Client: The target is the copper chaperone PCu(A)C from the Bacteroidota/Chlorobiota group: MAPSTPEVAELTATITDDAFVVDGAWARVGMQGGMSAAYFTISNGLDQDDVLLGATSSVAQATEVHETYDAGEGMMGMRERESLPIAANSLTEFRQGGLHVMFLRLTEELSEGDEVQFTLEFENAGDVTVTAPVRMR

The starting binder is this nanobody: QVQLQESGGGLVQPGGSLRLSCAASGTIISDDVMGWYRQAPGKERELVASILTADYTEYAESVEGRFTISRDNVKNTLYLQMNSLKPEDTAMYYCRDADYGSWGQGTQVTVSS

Co-folded model of the target and the binder:
């Protein structure tokens, strides 16, 4: 098996037919001037491939798509993804230990019970604005 | 109940080094968002370093290249290695666990010529 992509489909997300949806979003707590991350699932229920080109948010000076991956021999690697293919009729999971959105140099503190807003930029679906509750891990 | 206890502060000459420790109890900090803050007399408390994972660390511009945040998951302890210390680094240093909103009591660092 080549498990370099979604490992465990948790029980929550399904593809929504004929729609492009970002679902199940949440974000980590974070300190002003520090970092946080967001997690979610992208459901591409369309018959057209798409590409995630990046992310933006007013809560951070920089917002980037990152991936934790298995670098072999029990080691984990990390890298920024300047783009990410989103296949037609697929689910793409952003989860702890995998794909995630990084918020760098937060402009405000993010505390449990807050909400954050960020925008995902897709080649075909356009801008998708997501509101995510802030949680402890 | 999360408790954080800082140590390692002291008096040091300019150019010297100190390593601050923050021993944590009541939680395992390995996956927590942690940071070091400092507060000099008459100044607001400021974040100087933060860590999400070993590969995701951020620093205030004034300390970048001189300070290194890290943690030892076996000892459940957060560290701040401070090199090339300057008089303007003089402050009370505080550890924070943002997941729980917890603060330590602080440890004083004094850099004097």
């Amino acid at each position: 098996m080549a498990p370099s992509t979604p490992e465990v489909a948790e029980l929550t997300a399904t593809i929504t037919d004929d729609a492009f949806v970002v679902d199940g979003a949440w974000a980590r707590v974070g300190m002003q001037g520090g970092m946080s991350a967001a997690y979610f699932t992208i459901s591409n229920g369309l018959d057209q491939d798409d590409v995630l080109l990046g992310a933006t948010s007013s809560v951070a000076q920089a917002t980037e798509v990152h991936e934790t991956y298995d670098a072999g021999e029990g080691m984990m690697g990390m890298r920024e993804r300047e783009s990410l293919p989103i296949a037609a009729n697929s689910l793409t999971e952003f989860r702890q230990g995998g794909l995630h959105v990084m918020f760098l140099r937060l402009t405000e503190e993010l505390s449990e019970g807050d909400e954050v807003q960020f925008t995902l930029e897709f080649e075909n679906a356009g801008d998708v604005t997501v509101t995510a509750p802030v949680r402890m891990r | 109940q999360v408790q954080l206890q800082e140590s390692g502060g002291g008096l040091v000459q300019p150019g010297g080094s100190l390593r601050l420790s923050c021993a944590a109890s009541g939680t395992i900090i390995s996956d927590d968002v942690m940071g070091w803050y400092r507060q000099a007399p008459g100044k607001e408390r400021e974040l100087v370093a933060s860590i999400l994972t070993a590969d995701y660390t951020e620093y205030a511009e004034s300390v970048e290249g001189r300070f290194t945040i890290s943690r030892d998951n076996v000892k459940n302890t957060l560290y701040l290695q401070m090199n090339s210390l300057k008089p303007e680094d003089t402050a009370m240093y505080y550890c924070r666990d943002a997941d729980y909103g917890s603060w330590g009591q602080g440890t004083q660092v004094t850099v004097s010529s």

Where does it sit?

Consultant: Structures and outcomes here are computed, with each effect on binding judged from a model's scoring of the interface. Numbering is sequential along each chain, not an antibody scheme.

The site spans several target strands and neighbouring loops. The binder's CDR2 lies over target Met35, His66, Met78, His100 and Met102 and reaches Arg105. CDR1 and CDR3 meet target Arg28, Val29 and Arg137, while framework Tyr37 and Leu47 cover target Met31.

Client: What happens with V33I, Y59S and D99V?

Consultant: Binder Val33 and Asp99 both rest against target Val29. Asp99 also forms a salt bridge with Arg28 and hydrogen-bonds to the Arg137 backbone, while binder Tyr59 bonds to Arg105 through its own backbone. This design is a far poorer predicted binder, with no reliable pose. Removing the charge opposite Arg28 is a plausible cause, but the mutations can't be separated.

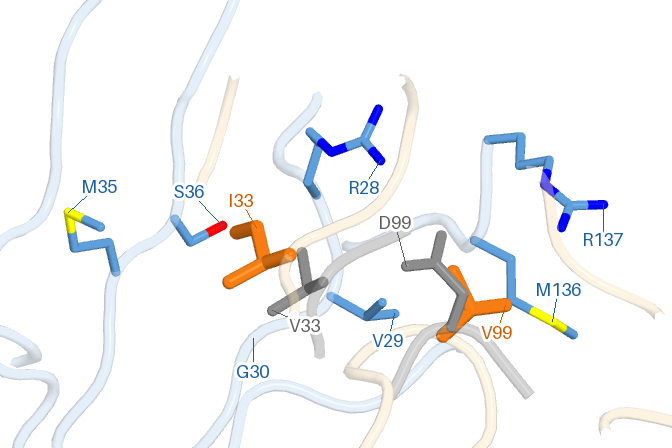
D99V and V33I near target Arg28, Val29 and Arg137, with old side chains gray, new ones orange and target residues blue. The close-ups each come from a single predicted structure, whose polar contacts are dashed; the text counts only contacts that most of the models share.

Client: And D32E, V33A and I51P?

Consultant: Binder Asp32 pairs with target Arg137, Val33 meets Val29, and Ile51 only grazes Met35. Predicted affinity is much lower, and the binder's placement becomes uncertain. Proline removes a backbone hydrogen-bond donor and might distort CDR2, though the longer acid or smaller alanine could also contribute.

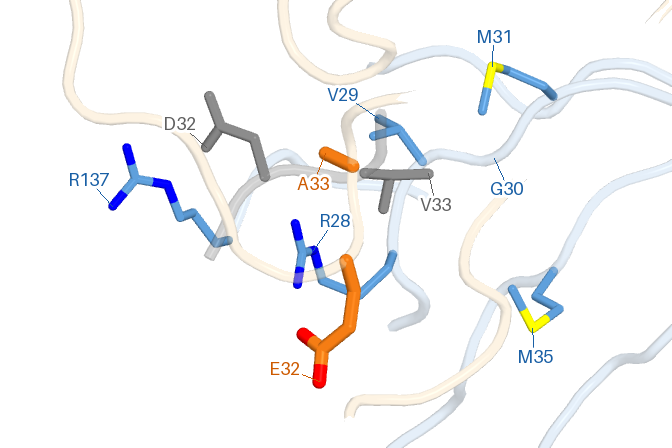
D32E and V33A, overlaid on the starting pose, near target Val29 and Arg137.

Client: How about Y56F, T57Y and R96H?

Consultant: Binder Tyr56 lies against target Met35, Met78 and Met102 and hydrogen-bonds to His66 and His100. Thr57 brushes Met35, and Arg96 forms a salt bridge with target Glu109. The design is far inferior by the score and yields no dependable structure. Phenylalanine lacks the hydroxyl and histidine is mostly uncharged, so lost polar bonds may be responsible.

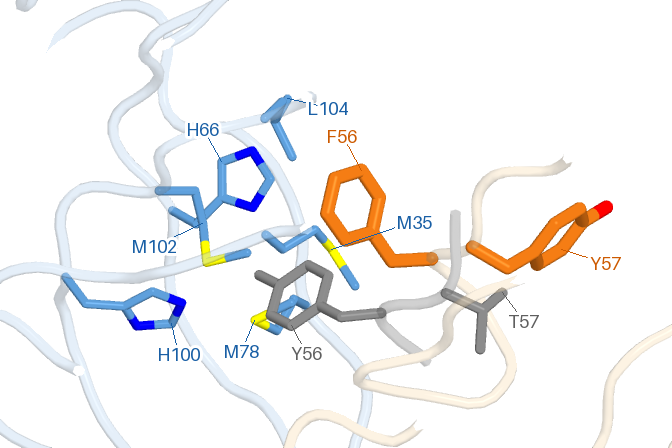
Y56F and T57Y beside target Met35, His66, His100 and Met102.

Client: What if Y56F comes with D32H and V33L?

Consultant: Besides the Tyr56 site, these alter binder Asp32's salt bridge to Arg137 and Val33's contact with Val29. Together they are predicted to destabilize the complex severely, leaving no trustworthy pose. The missing hydroxyl is again a suspect, but so is the missing acid.

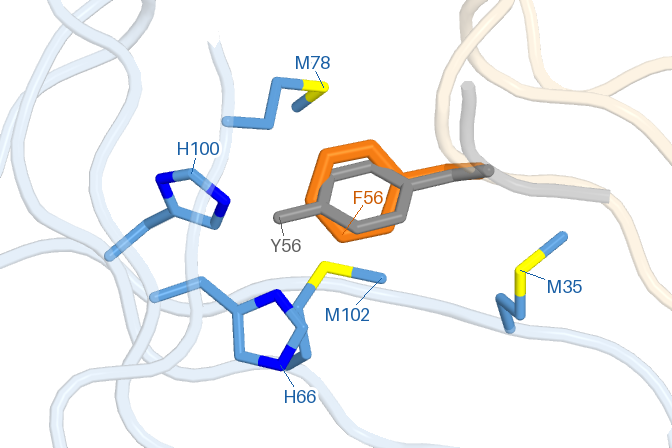
Y56F, overlaid on the starting pose, among target His66, Met78, His100 and Met102.

Client: What do S50Y, T53R and D99E do?

Consultant: Binder Ser50 sits lightly against target Met31, Gly34 and Met35, Thr53 has no consistent partner, and Asp99 pairs with Arg28. This is a much poorer predicted binder that the model cannot place with confidence. The acid survives at 99, so bulk at 50 or 53 seems the likelier problem.

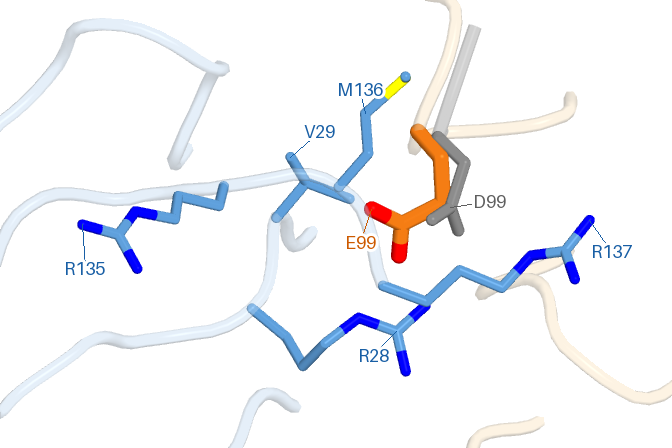
D99E, overlaid on the starting pose, near target Arg28, Val29 and Arg137.

Client: And D31R alone?

Consultant: Binder Asp31 makes a backbone hydrogen bond to target Arg28 and leans on Arg137. With arginine there, predicted affinity is far lower and no clear pose emerges. A positive charge beside those arginines probably repels them.

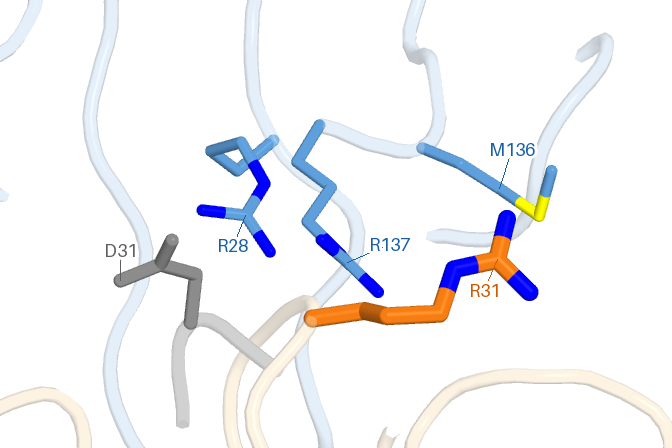
D31R, overlaid on the starting pose, near target Arg28, Met136 and Arg137.

Client: What about E58D?

Consultant: Binder Glu58 lies along target Met35, Leu104 and Arg105, hydrogen-bonding to the Arg105 backbone. The design is superior by the score and becomes the current lead. Asp58 keeps Met35 and forms a salt bridge with Arg105, while binder Glu64 loses its own bridge to that arginine. Binder Val33 gains contact with Arg28, and Asp31 leaves Arg137. The shorter side chain seems to position its charge better.

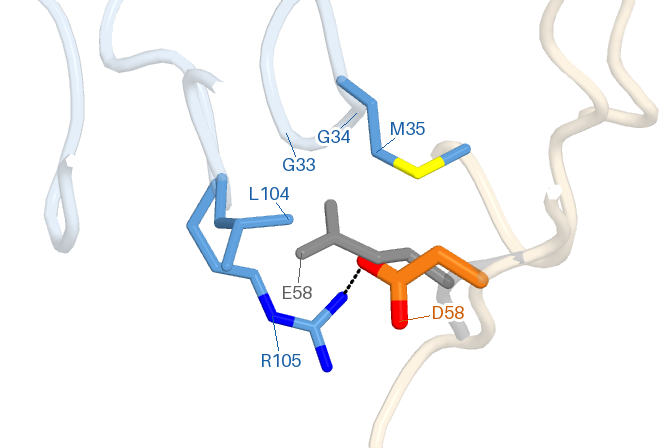
E58D beside target Met35, Leu104 and Arg105.

Client: How does Y59R fare on that lead?

Consultant: Binder Tyr59 meets target Arg105 through a backbone hydrogen bond. The mutation is predicted to stabilize the complex, so it is carried forward with E58D. Arg59 keeps the same bond, and binder Tyr56 loses its packing on His66. These contacts don't explain the gain.

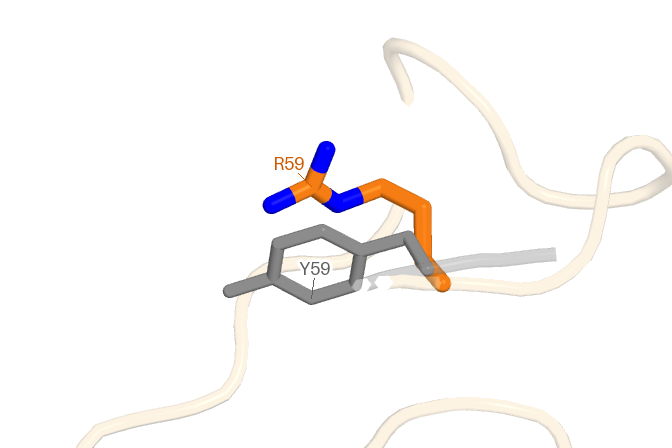
Y59R, with no target residue close enough to be drawn.

Client: And D58V?

Consultant: Binder Asp58 touches target Met35 and pairs with Arg105. Valine makes the design far inferior by the score. It packs against Gly34, Met35 and Arg105, and binder Tyr56 regains His66, but the salt bridge is gone and Val33 loses Arg28 and Val29. Nonpolar contact apparently cannot replace the charge pair.

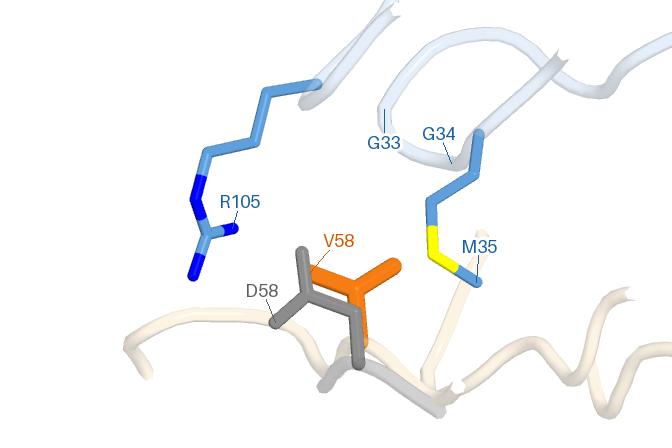
D58V near target Gly34, Met35 and Arg105.

Client: What comes of L52F, D99E and G101K?

Consultant: In the current lead, binder Leu52 rests on target Met35, Ser36 and Met102. Asp99 pairs with Arg28, touches Met136 and bonds to the Arg137 backbone, while Gly101 has no regular partner. Predicted affinity is higher, and the current lead takes on all three.

Phe52 keeps leucine's contacts and adds Arg28, Ala37 and Met78. Glu99 forms salt bridges with both Arg28 and Arg137 and packs on Val29 and Met136, while Lys101 only skims Glu109 and Ser111. Binder Tyr56 recovers His66, although Val33 and Leu47 lose some packing. A ring suits flexible methionines and a longer acid can span the arginines, but neither is tested alone. D99E evidently can be accommodated, despite its earlier showing with S50Y and T53R.

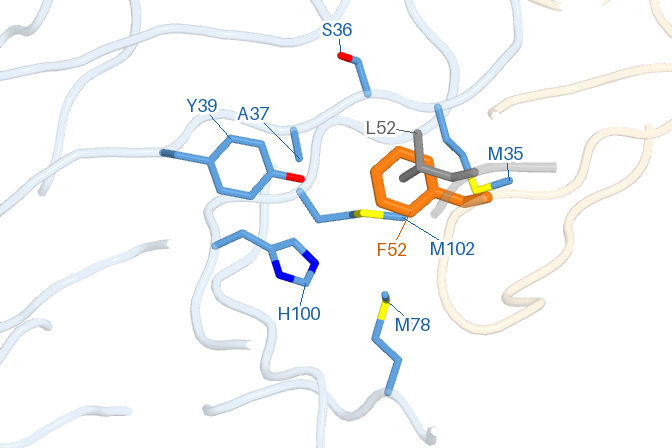
L52F among target Met35, Ser36, Ala37, Met78 and Met102.

Client: What about V33L, A54P and R59Y?

Consultant: Binder Val33 now only brushes target Arg28, Met31 and Met35. Ala54 rests on Met76, and Arg59 has its backbone bond to Arg105. The result is a far poorer predicted binder. Yet Leu33 packs on Arg28 and Met35, Pro54 spreads over Thr68, Met76, Gly77 and Met78, and Tyr59 keeps the bond. Binder Asp31 adds a backbone bond to Arg137, and Phe52 loses Ser36. Undoing Y59R or straining CDR2 with proline may outweigh the added contacts.

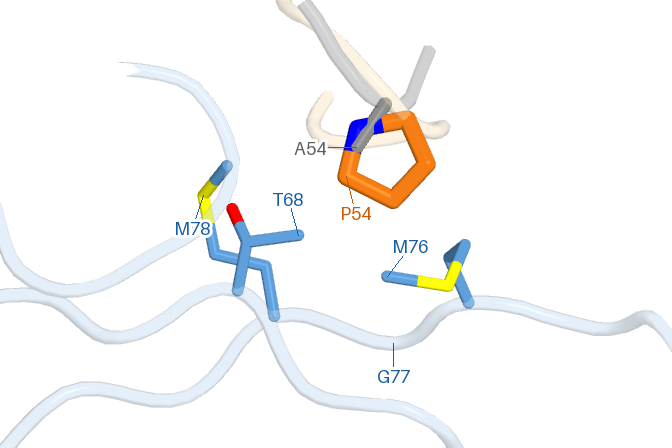
A54P beside target Thr68, Met76, Gly77 and Met78.

Client: And S50R, T53I and Y56T?

Consultant: Binder Ser50 grazes target Gly34 and Met35, Thr53 grazes Arg28 and Met78, and Tyr56 packs against Met35, His66, Met78 and Met102. This set is predicted to destabilize the complex greatly, and the pose is unresolved. Threonine probably cannot fill the ring's space, and arginine may crowd position 50.

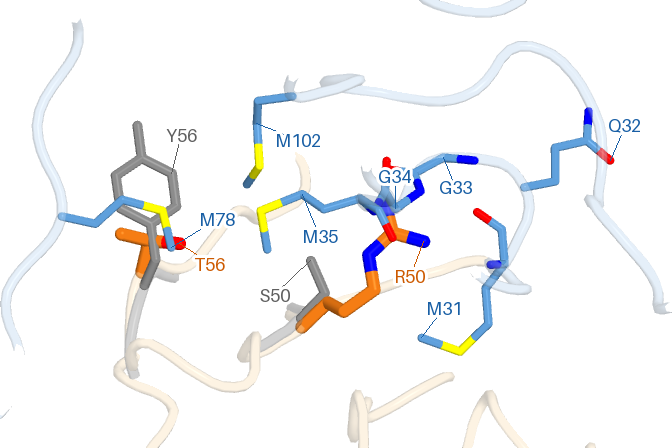
Y56T and S50R, overlaid on the current lead's pose, near target Gly34, Met35, Met78 and Met102.

Client: What does S50Y do by itself?

Consultant: It replaces that same light contact with target Gly34 and Met35. Predicted affinity is much lower. Tyr50 packs against both and binder Leu47 regains Met31, but Tyr56 loses His66. The ring may wedge into a narrow gap and shift CDR2, which would fit the other designs with a large residue here.

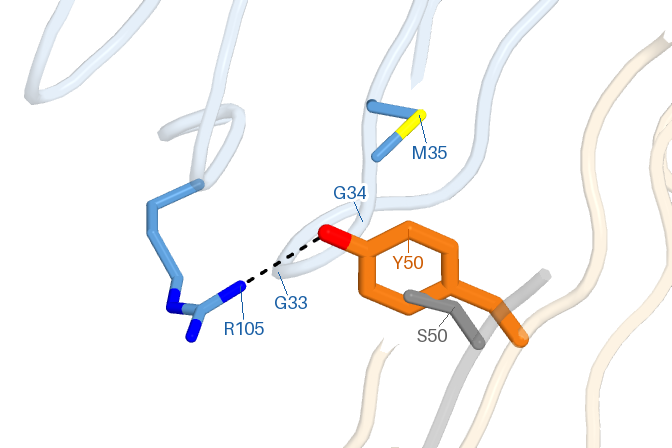
S50Y against target Gly34 and Met35.

Client: How about I51L?

Consultant: Binder Ile51 makes only glancing contact with target Met35. The design is inferior by the score. Leu51 touches just as lightly, and binder Tyr100 picks up Met136, so the contacts offer no explanation. Isoleucine may support the shape of CDR2 better.

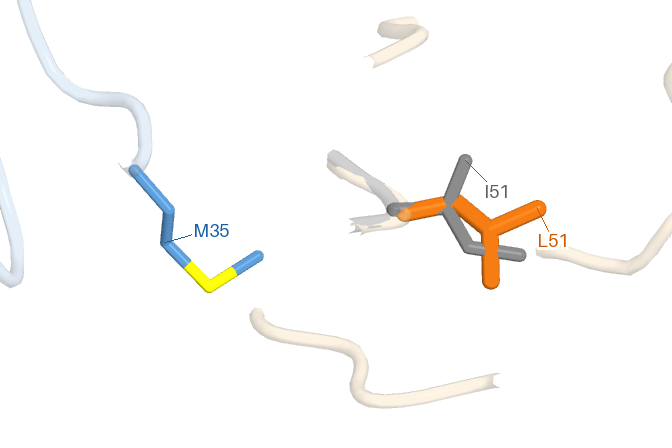
I51L near target Met35.

Client: And A98V?

Consultant: Binder Ala98 nestles against target Val29 and Met31. Valine gives a poorer predicted binder. It keeps only Met31, and neighbouring Glu99 stops packing on Met136 and Arg137. Binder Tyr56 also loses His66, although Leu47 gains Met31 and Tyr100 bonds to Arg137. The branched side chain may nudge CDR3 out of place.

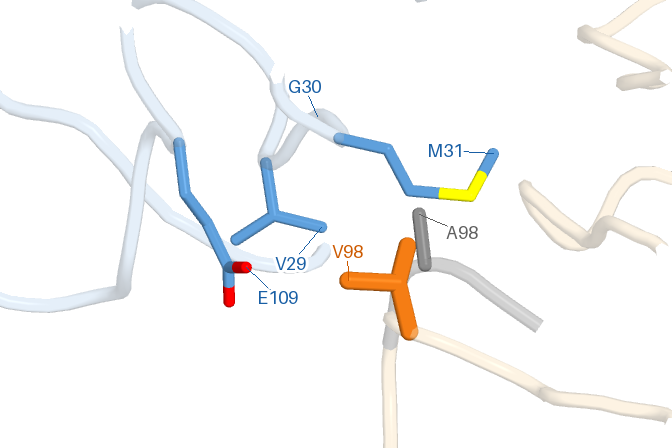
A98V near target Val29, Gly30 and Met31.

Client: Which design is best overall?

Consultant: The one carrying L52F, E58D, Y59R, D99E and G101K. It has a confidently modelled interface and is a far better predicted binder than the start: QVQLQESGGGLVQPGGSLRLSCAASGTIISDDVMGWYRQAPGKERELVASIFTADYTDRAESVEGRFTISRDNVKNTLYLQMNSLKPEDTAMYYCRDAEYKSWGQGTQVTVSS

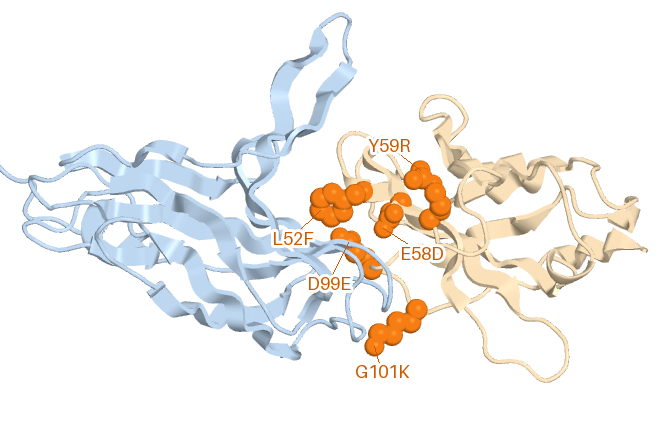
The final complex, with the target pale blue, the binder pale orange and side chains that differ from the start as orange spheres.

Client: So what does this target want from a binder?

Consultant: The predictions favor acids facing its arginines: binder Asp58 at Arg105, Glu99 between Arg28 and Arg137, and Asp32 at Arg137. Binder Arg96 supplies the opposite charge to target Glu109. The best design also sets aromatic Phe52 and Tyr56 on the patch formed by target Met35, Met78 and Met102, with framework Tyr37 on Met31. Of these choices, only position 58 is tested in isolation.

Single mutations also favor small residues at binder positions 50 and 98, isoleucine at 51 and arginine at 59, the last two for unclear reasons. The predictions argue against a positive charge at 31, losing the acid at 58, and adding bulk at 50 or 98. More contact alone does not ensure higher predicted affinity.